The starting design is a 70-residue minibinder that lays its three-stranded sheet against a largely helical face of its target, a 4-oxalocrotonate tautomerase domain-containing protein from Alphaproteobacteria. All structures here are computer predictions, and all outcomes are calculated from their interfaces, not measured.

Target: MPIVRVDIPRGYTDAHKERLRQGIKGAIDEALDPAQQERHPETRKWIYVSVHEAFGEIGDGLPTVTIDTRPGRSQEQKDLCAKLICDVFETYMDTRDVYVLLRTTEAADHLTGADALPEWKP

Starting design: SDIKAYETDGYPMVRIKKDGKYYYFMLEDEPEEIDYDKKLTEEEKKKVRKLAIKYAKKHGDKKLMKILGV

The two are predicted to dock like this:
Amino acid sequence: MPIVRVDIPRGYTDAHKERLRQGIKGAIDEALDPAQQERHPETRKWIYVSVHEAFGEIGDGLPTVTIDTRPGRSQEQKDLCAKLICDVFETYMDTRDVYVLLRTTEAADHLTGADALPEWKP
Amino acid sequence: SDIKAYETDGYPMVRIKKDGKYYYFMLEDEPEEIDYDKKLTEEEKKKVRKLAIKYAKKHGDKKLMKILGV
């Protein structure tokens, strides 16, 4: 269950933000969970993506994407994830200049209803 | 090949891969005859492409039309 926070500048409609949100879900699913996409497509609802309009400037003005996932993804999957996110931003915001922070967080620290997630297995 | 279709949050989604880039589009109309939970047949891919073209023309999306070759 990747947890994804997206911070963008103000001025986008809700419809535009929803297209961006769905594009980012697609990128995450394809890069980080490709086998799960084929076996268990119903689990796409557990890719948590939220899009936020920043108050004030976002550092140097770049959109940011912060991703928390359990251990077990390779560096190649993470690199692809960032590339696909840039492709999505190019489509919807005409920029590839996106700051992507991909964090690996222990399965025991992912809690739903006070229950920890199991270790990630691809 | 270079076209996937799937469903997320009740939206039909199309992913087009072209020239090493990935394009994710949310279609607003659901195709009646496609099972988004399975790998698409070649005939189903043609249907999805036609729906993506219809979507691009309806919304005047010139970038998507160029990606689709129309």

The binder's third strand makes backbone hydrogen bonds to target Asp87 and Tyr92, while side chains across the sheet meet the target helix that carries Glu18 through Glu30. Every mutation is in the binder and is made on the parent, the best design so far.

Binder Tyr24, in the third strand, rests against target Gly23, Gly26, Ala27 and Val88 and hydrogen-bonds to Glu30. How does Y24H compare with the parent?

Prediction: It probably underperforms by a wide margin, and no reliable bound arrangement emerges. Glycines leave room on a helix for a large ring, and histidine may be too short to cover this patch and still reach target Glu30.

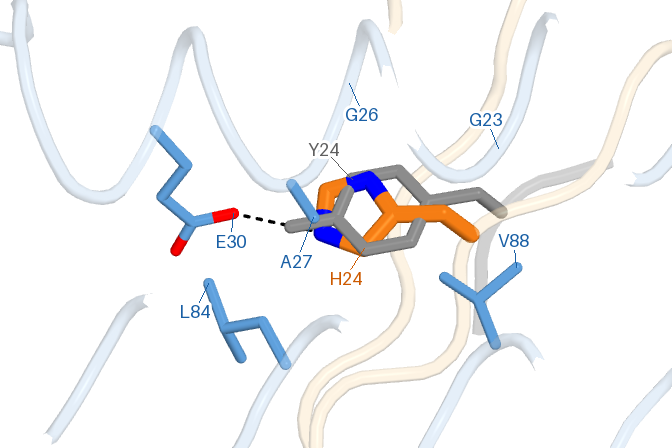
Y24H, with the old side chain in gray, the new one in orange, and target Gly23, Gly26, Ala27, Glu30, Leu84 and Val88 in blue. The close-ups each come from a single predicted structure, whose polar contacts are dashed; a bond that most other predictions lack is treated as absent in the text.

Binder Tyr11, in the second strand, lies against target Glu18 and Gln22. Is Y11G worth making?

Prediction: Probably not; binding is predicted to fall sharply, and the binder's placement becomes uncertain. Glycine gives up the ring's packing and probably loosens the strand as well.

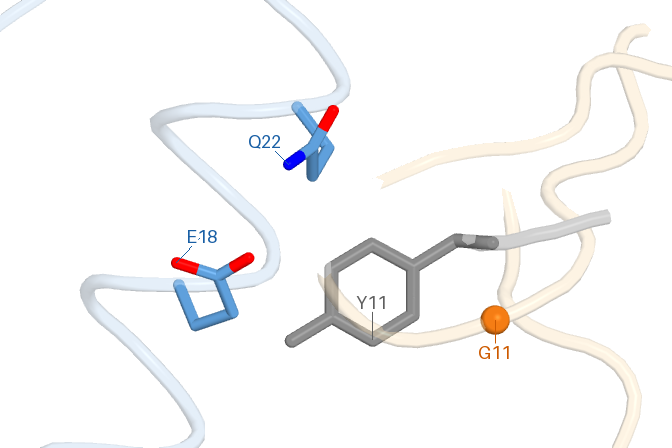
Y11G beside target Glu18 and Gln22.

Binder Tyr22, in the third strand, touches target Glu30 and Leu84, with a backbone hydrogen bond to Asp87. Would Y22W bind better or worse than the parent?

Prediction: Much worse binding is expected, with no dependable fit. Tryptophan is also aromatic, but its double ring may be too bulky for this spot between target helices.

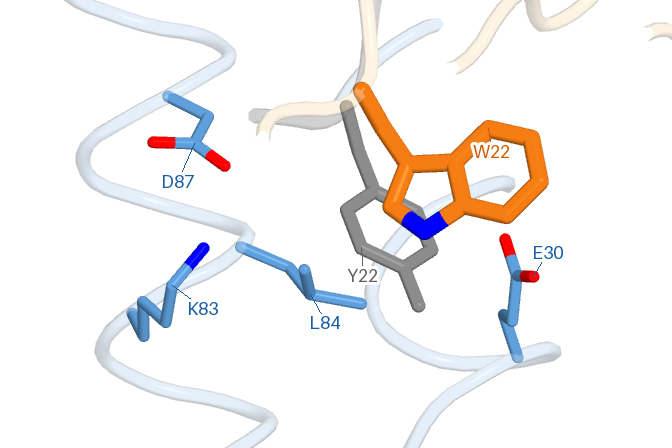
Y22W laid onto the parent's pose, near target Glu30, Lys83, Leu84 and Asp87.

Binder Tyr6 leans on target Arg44, and binder Tyr55 grazes target Arg19. Binder Asp9, in a loop, forms salt bridges with target Arg21 and Lys25 and a hydrogen bond to Gln22. Are Y6W, D9N and Y55W together predicted to strengthen or weaken binding?

Prediction: Neither; predicted binding stays about the same, and the parent is kept. The binder shifts, and its Trp6 meets target Gly26, Asp29, Glu30 and Gln37. Its Asn9 touches target Trp46 and hydrogen-bonds to the Ile47 backbone, while its Trp55 rests on target Arg19. The new packing may offset the lost salt bridges.

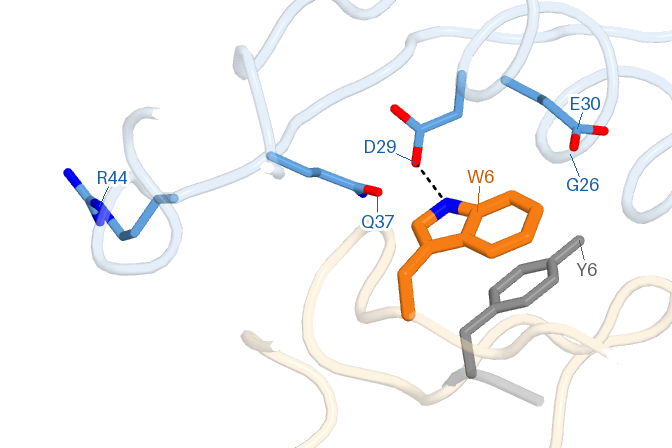
Y6W with target Gly26, Asp29, Glu30, Gln37 and Arg44.

Binder Glu44, in the first helix, has no lasting contact with the target. How does E44Q measure up?

Prediction: It probably underperforms the parent, and its docking is uncertain. The contacts do not explain why.

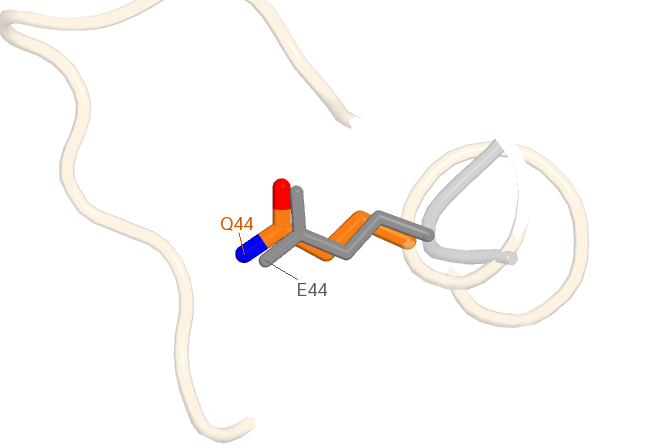
E44Q, with no target residue near enough to draw.

Binder Lys63, in the second helix, pairs with target Asp94 and hydrogen-bonds to the backbone of target Glu90. Does K63R pay off?

Prediction: Probably not; a drop in binding is predicted, with no settled position on the target. The charge is unchanged, so arginine's broader tip may suit this site less well.

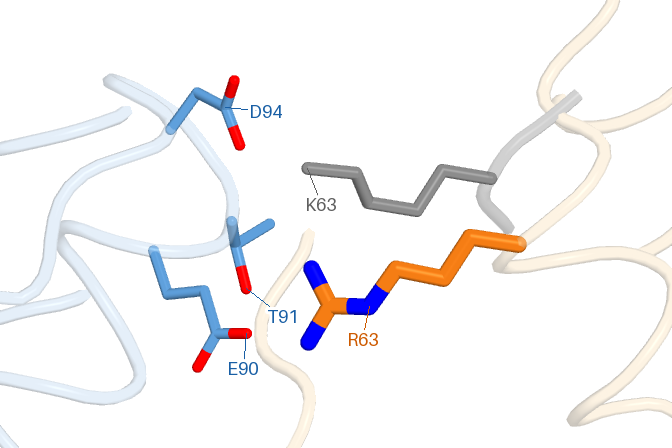
K63R near target Glu90, Thr91 and Asp94.

Binder Gly20, in a loop, makes a backbone hydrogen bond to target Lys83. In the following strand, binder Phe25 skims target Thr91 and Tyr92, and binder Met26 lies on target Glu18 and Gln22. Would a design with G20Y, F25I and M26S bind better or worse?

Prediction: Far worse than the parent, as modelled, and no trustworthy complex appears. Losing glycine could strain the turn, and smaller side chains could cost packing, but the effects cannot be separated.

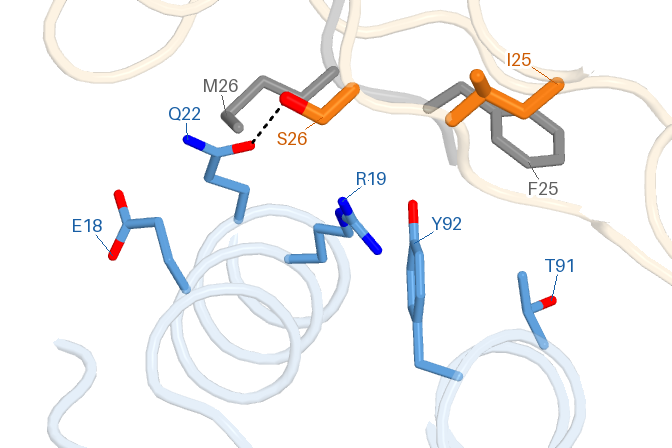
M26S and F25I with target Glu18, Arg19, Gln22, Thr91 and Tyr92.

Binder Glu7, in the first strand, only brushes target Arg44. Is E7K predicted to strengthen or weaken binding?

Prediction: It is predicted to strengthen it, and this design becomes the parent. Lys7 still only brushes the same arginine. Binder Lys63 gains a hydrogen bond to the backbone of target Thr91, while binder Glu28 loses its salt bridge to target Arg19. Nothing at the mutated position clearly accounts for the gain.

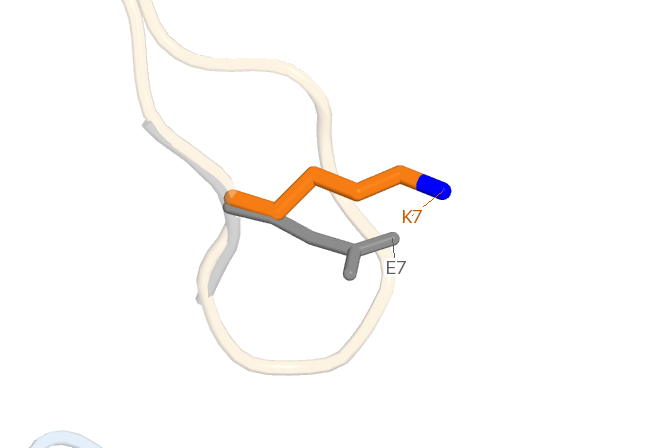
E7K, with no target residue within drawing range.

In this parent, binder Met26 nestles against target Glu18, Arg19 and Gln22. How does M26F fare?

Prediction: It probably falls far short of the parent, and the binder cannot be placed reliably. A rigid ring likely cannot follow the helix surface as flexible methionine does.

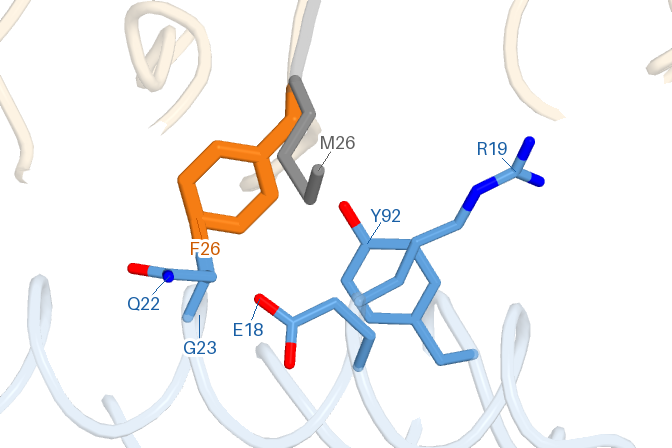
M26F among target Glu18, Arg19, Gln22, Gly23 and Tyr92.

Binder Asp9 engages target Arg21, Gln22 and Lys25, binder Phe25 rests on target Thr91, and binder Met26 covers target Glu18, Arg19 and Gln22. Are D9E, F25L and M26L worth making together?

Prediction: Probably not; a steep loss of binding is predicted, with no clear docking. Each mutation preserves charge or hydrophobic character, so length and shape likely matter, though no single change can be blamed.

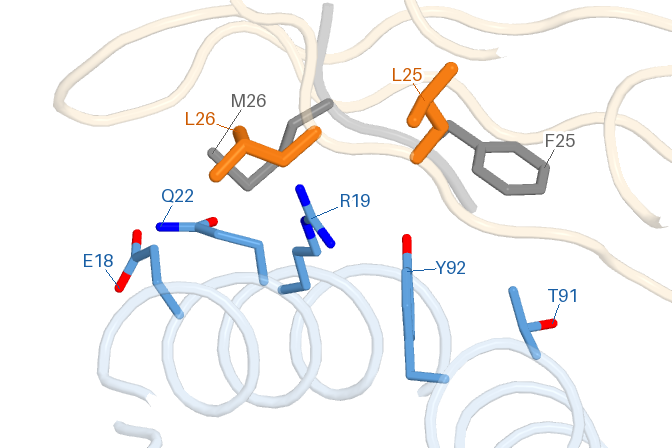
M26L and F25L beside target Glu18, Arg19, Gln22, Thr91 and Tyr92.

Binder Lys4, in the first strand, pairs with target Glu30, binder Phe25 touches target Thr91, and binder Ile34 sits in a loop without a regular target partner. Would a design carrying K4R, F25Y and I34K bind the target better or worse than the parent?

Prediction: Better binding is expected, and all three are carried forward. Binder Arg4 forms salt bridges with target Asp29 and Glu30, despite lying near the positive target Arg44. Binder Tyr25 keeps the old ring's contact, binder Lys34 finds no partner, and binder Asp37 gains a salt bridge to target Arg44. The added charge pairing may help, but the credit belongs to the set.

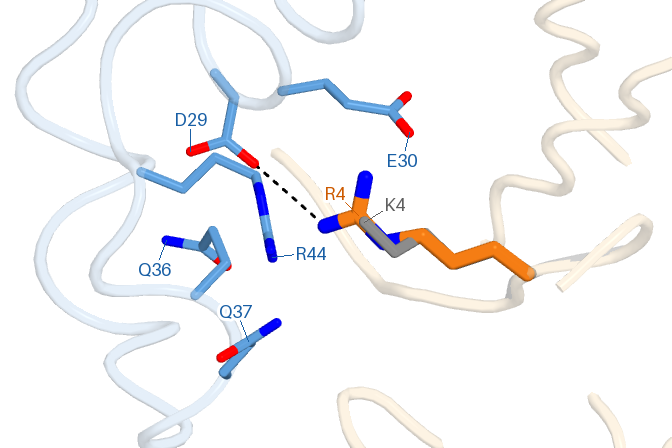
K4R with target Asp29, Glu30, Gln36, Gln37 and Arg44.

Binder Met26 now contacts target Glu18 and Gln22. On this parent, is M26F predicted to strengthen or weaken binding?

Prediction: It is predicted to weaken it greatly, again leaving the placement in doubt. The same result on two parents suggests that the ring itself fits poorly.

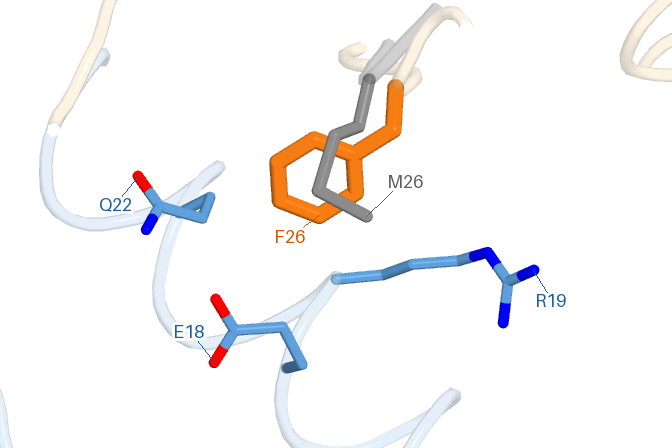
M26F next to target Glu18, Arg19 and Gln22.

Binder Tyr36, in a loop, makes no persistent target contact. How does Y36D compare with the parent?

Prediction: It probably does worse. Asp36 has no steady partner either. Binder Asp29 gains a salt bridge to target Arg19, but binder Arg4 parts from target Asp29, and binder Thr8 from target Arg44. The effect seems indirect, perhaps through the shape of the loop.

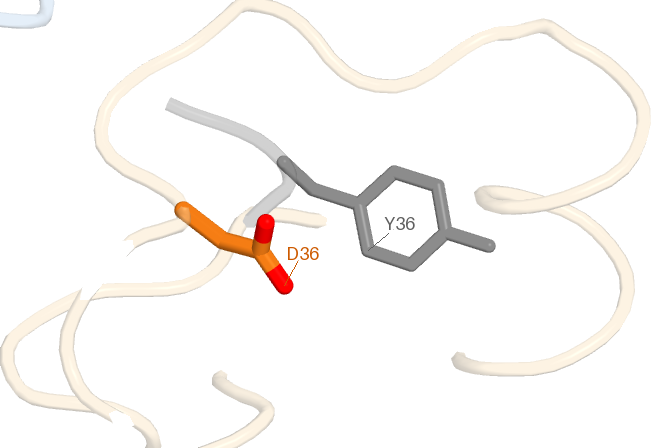
Y36D, with the parent laid onto the new pose and no target residue close enough to show.

Binder Tyr22 lies against target Glu30 and Leu84. Binder Asp37 touches target Pro41 and pairs with Arg44, while its loop neighbour Lys38 has no stable target contact. Is combining Y22R, D37V and K38L worthwhile?

Prediction: Probably not; predicted binding falls a long way, and no convincing complex forms. Losing both an aromatic ring and a salt bridge is a plausible cause, although each mutation's share is unknown.

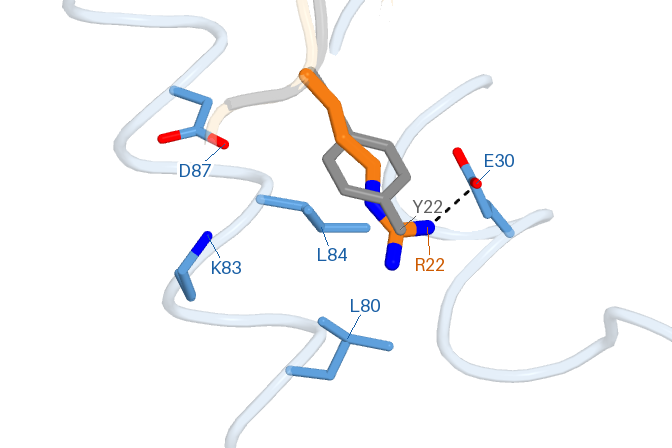
Y22R near target Glu30, Leu80, Lys83, Leu84 and Asp87.

Binder Asp19, in the loop before the third strand, does not consistently touch the target. Would D19N bind better or worse than the parent?

Prediction: Better, as computed, and it becomes the parent. Asn19 makes no lasting contact, and binder Arg4 loses its salt bridge to target Asp29, so the contacts leave the gain unexplained.

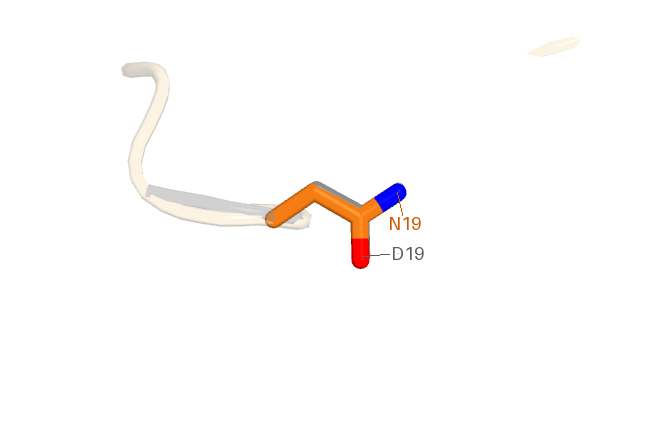
D19N, with no target residue close enough to appear.

Binder Thr8, in the first strand, rests on target Arg44, binder Tyr22 meets target Glu30 and Leu84, and binder Tyr36 has no regular target partner. Are T8S, Y22R and Y36D predicted to strengthen or weaken binding?

Prediction: They are predicted to weaken it. Binder Ser8 hydrogen-bonds to target Gln22, and binder Arg22 keeps the tyrosine's contacts while adding a salt bridge to target Glu30. Elsewhere, binder Tyr11 loses a hydrogen bond to target Glu18, and binder Tyr25 and Asp37 lose their packing against target Thr91 and Pro41, respectively. These losses may outweigh the gains.

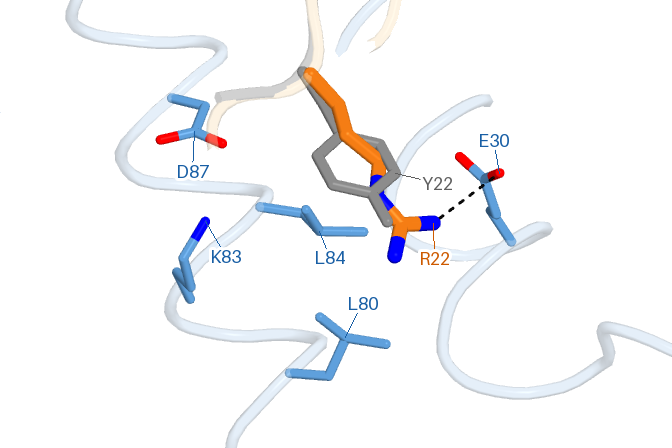
Y22R with target Glu30, Leu80, Lys83, Leu84 and Asp87.

The parent still has Tyr22 against target Glu30 and Leu84. How does Y22R perform alone?

Prediction: It probably underperforms the parent. Binder Arg22 keeps those neighbours and the backbone hydrogen bond to target Asp87, and it adds the salt bridge to target Glu30. Since tryptophan also loses here, the site probably favors tyrosine's particular size and shape over extra bulk or charge.

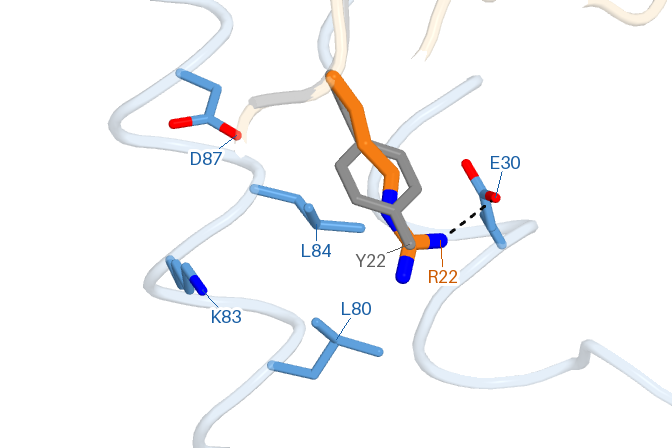
Y22R beside target Glu30, Leu80, Lys83, Leu84 and Asp87.

Binder Tyr36 still lacks a steady target contact. Is Y36D alone worth making on the parent that carries D19N?

Prediction: Probably not; binding is predicted to fall sharply. Asp36 finds no partner on the target. Despite some new packing elsewhere, binder Tyr25 leaves target Thr91, binder Asp37 leaves target Pro41, and binder Lys63 loses its salt bridge to target Asp94. Every design with Y36D does worse, suggesting that the tyrosine supports the binder's own structure.

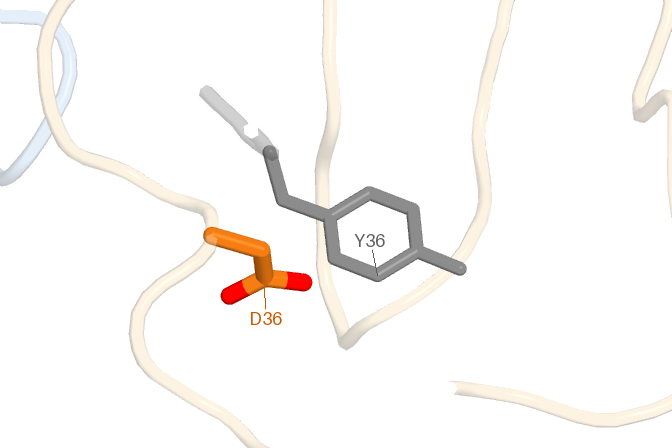
Y36D, with the parent overlaid on the new pose and no target residue near enough to draw.

The best design overall carries K4R, E7K, D19N, F25Y and I34K. It is predicted to bind far better than the start, and its interface is modelled with confidence.

Final design: SDIRAYKTDGYPMVRIKKNGKYYYYMLEDEPEEKDYDKKLTEEEKKKVRKLAIKYAKKHGDKKLMKILGV

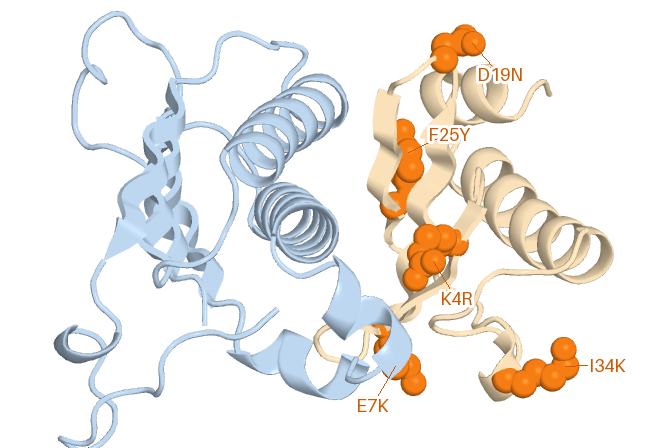
The final complex, with the target in pale blue, the binder in pale orange, and side chains that differ from the start as orange spheres.

For this target, the predictions favor a binder strand that hydrogen-bonds through the backbone to target Asp87 and Tyr92. On that strand, Tyr24 covers the target's Gly23 and Gly26 patch, Tyr22 lies against target Glu30 and Leu84, and flexible Met26 meets target Arg19 and Gln22. Alongside, binder Tyr11 supplies a ring against target Glu18 and Gln22.

Complementary charges surround this core in the favored design: binder Asp9 with target Arg21 and Lys25, binder Arg15 with target Glu30, binder Lys21 with target Glu90, binder Asp37 with target Arg44, and binder Lys63 with target Asp94. E7K and D19N are each favored without a clear contact explanation, while K4R, F25Y and I34K are supported only as a group.

The predictions argue against shrinking binder Tyr11 or Tyr24, exchanging Tyr22 for tryptophan or arginine, or placing phenylalanine at position 26 or arginine at 63. They also favor keeping binder Tyr36 and Glu44, even though neither steadily touches the target.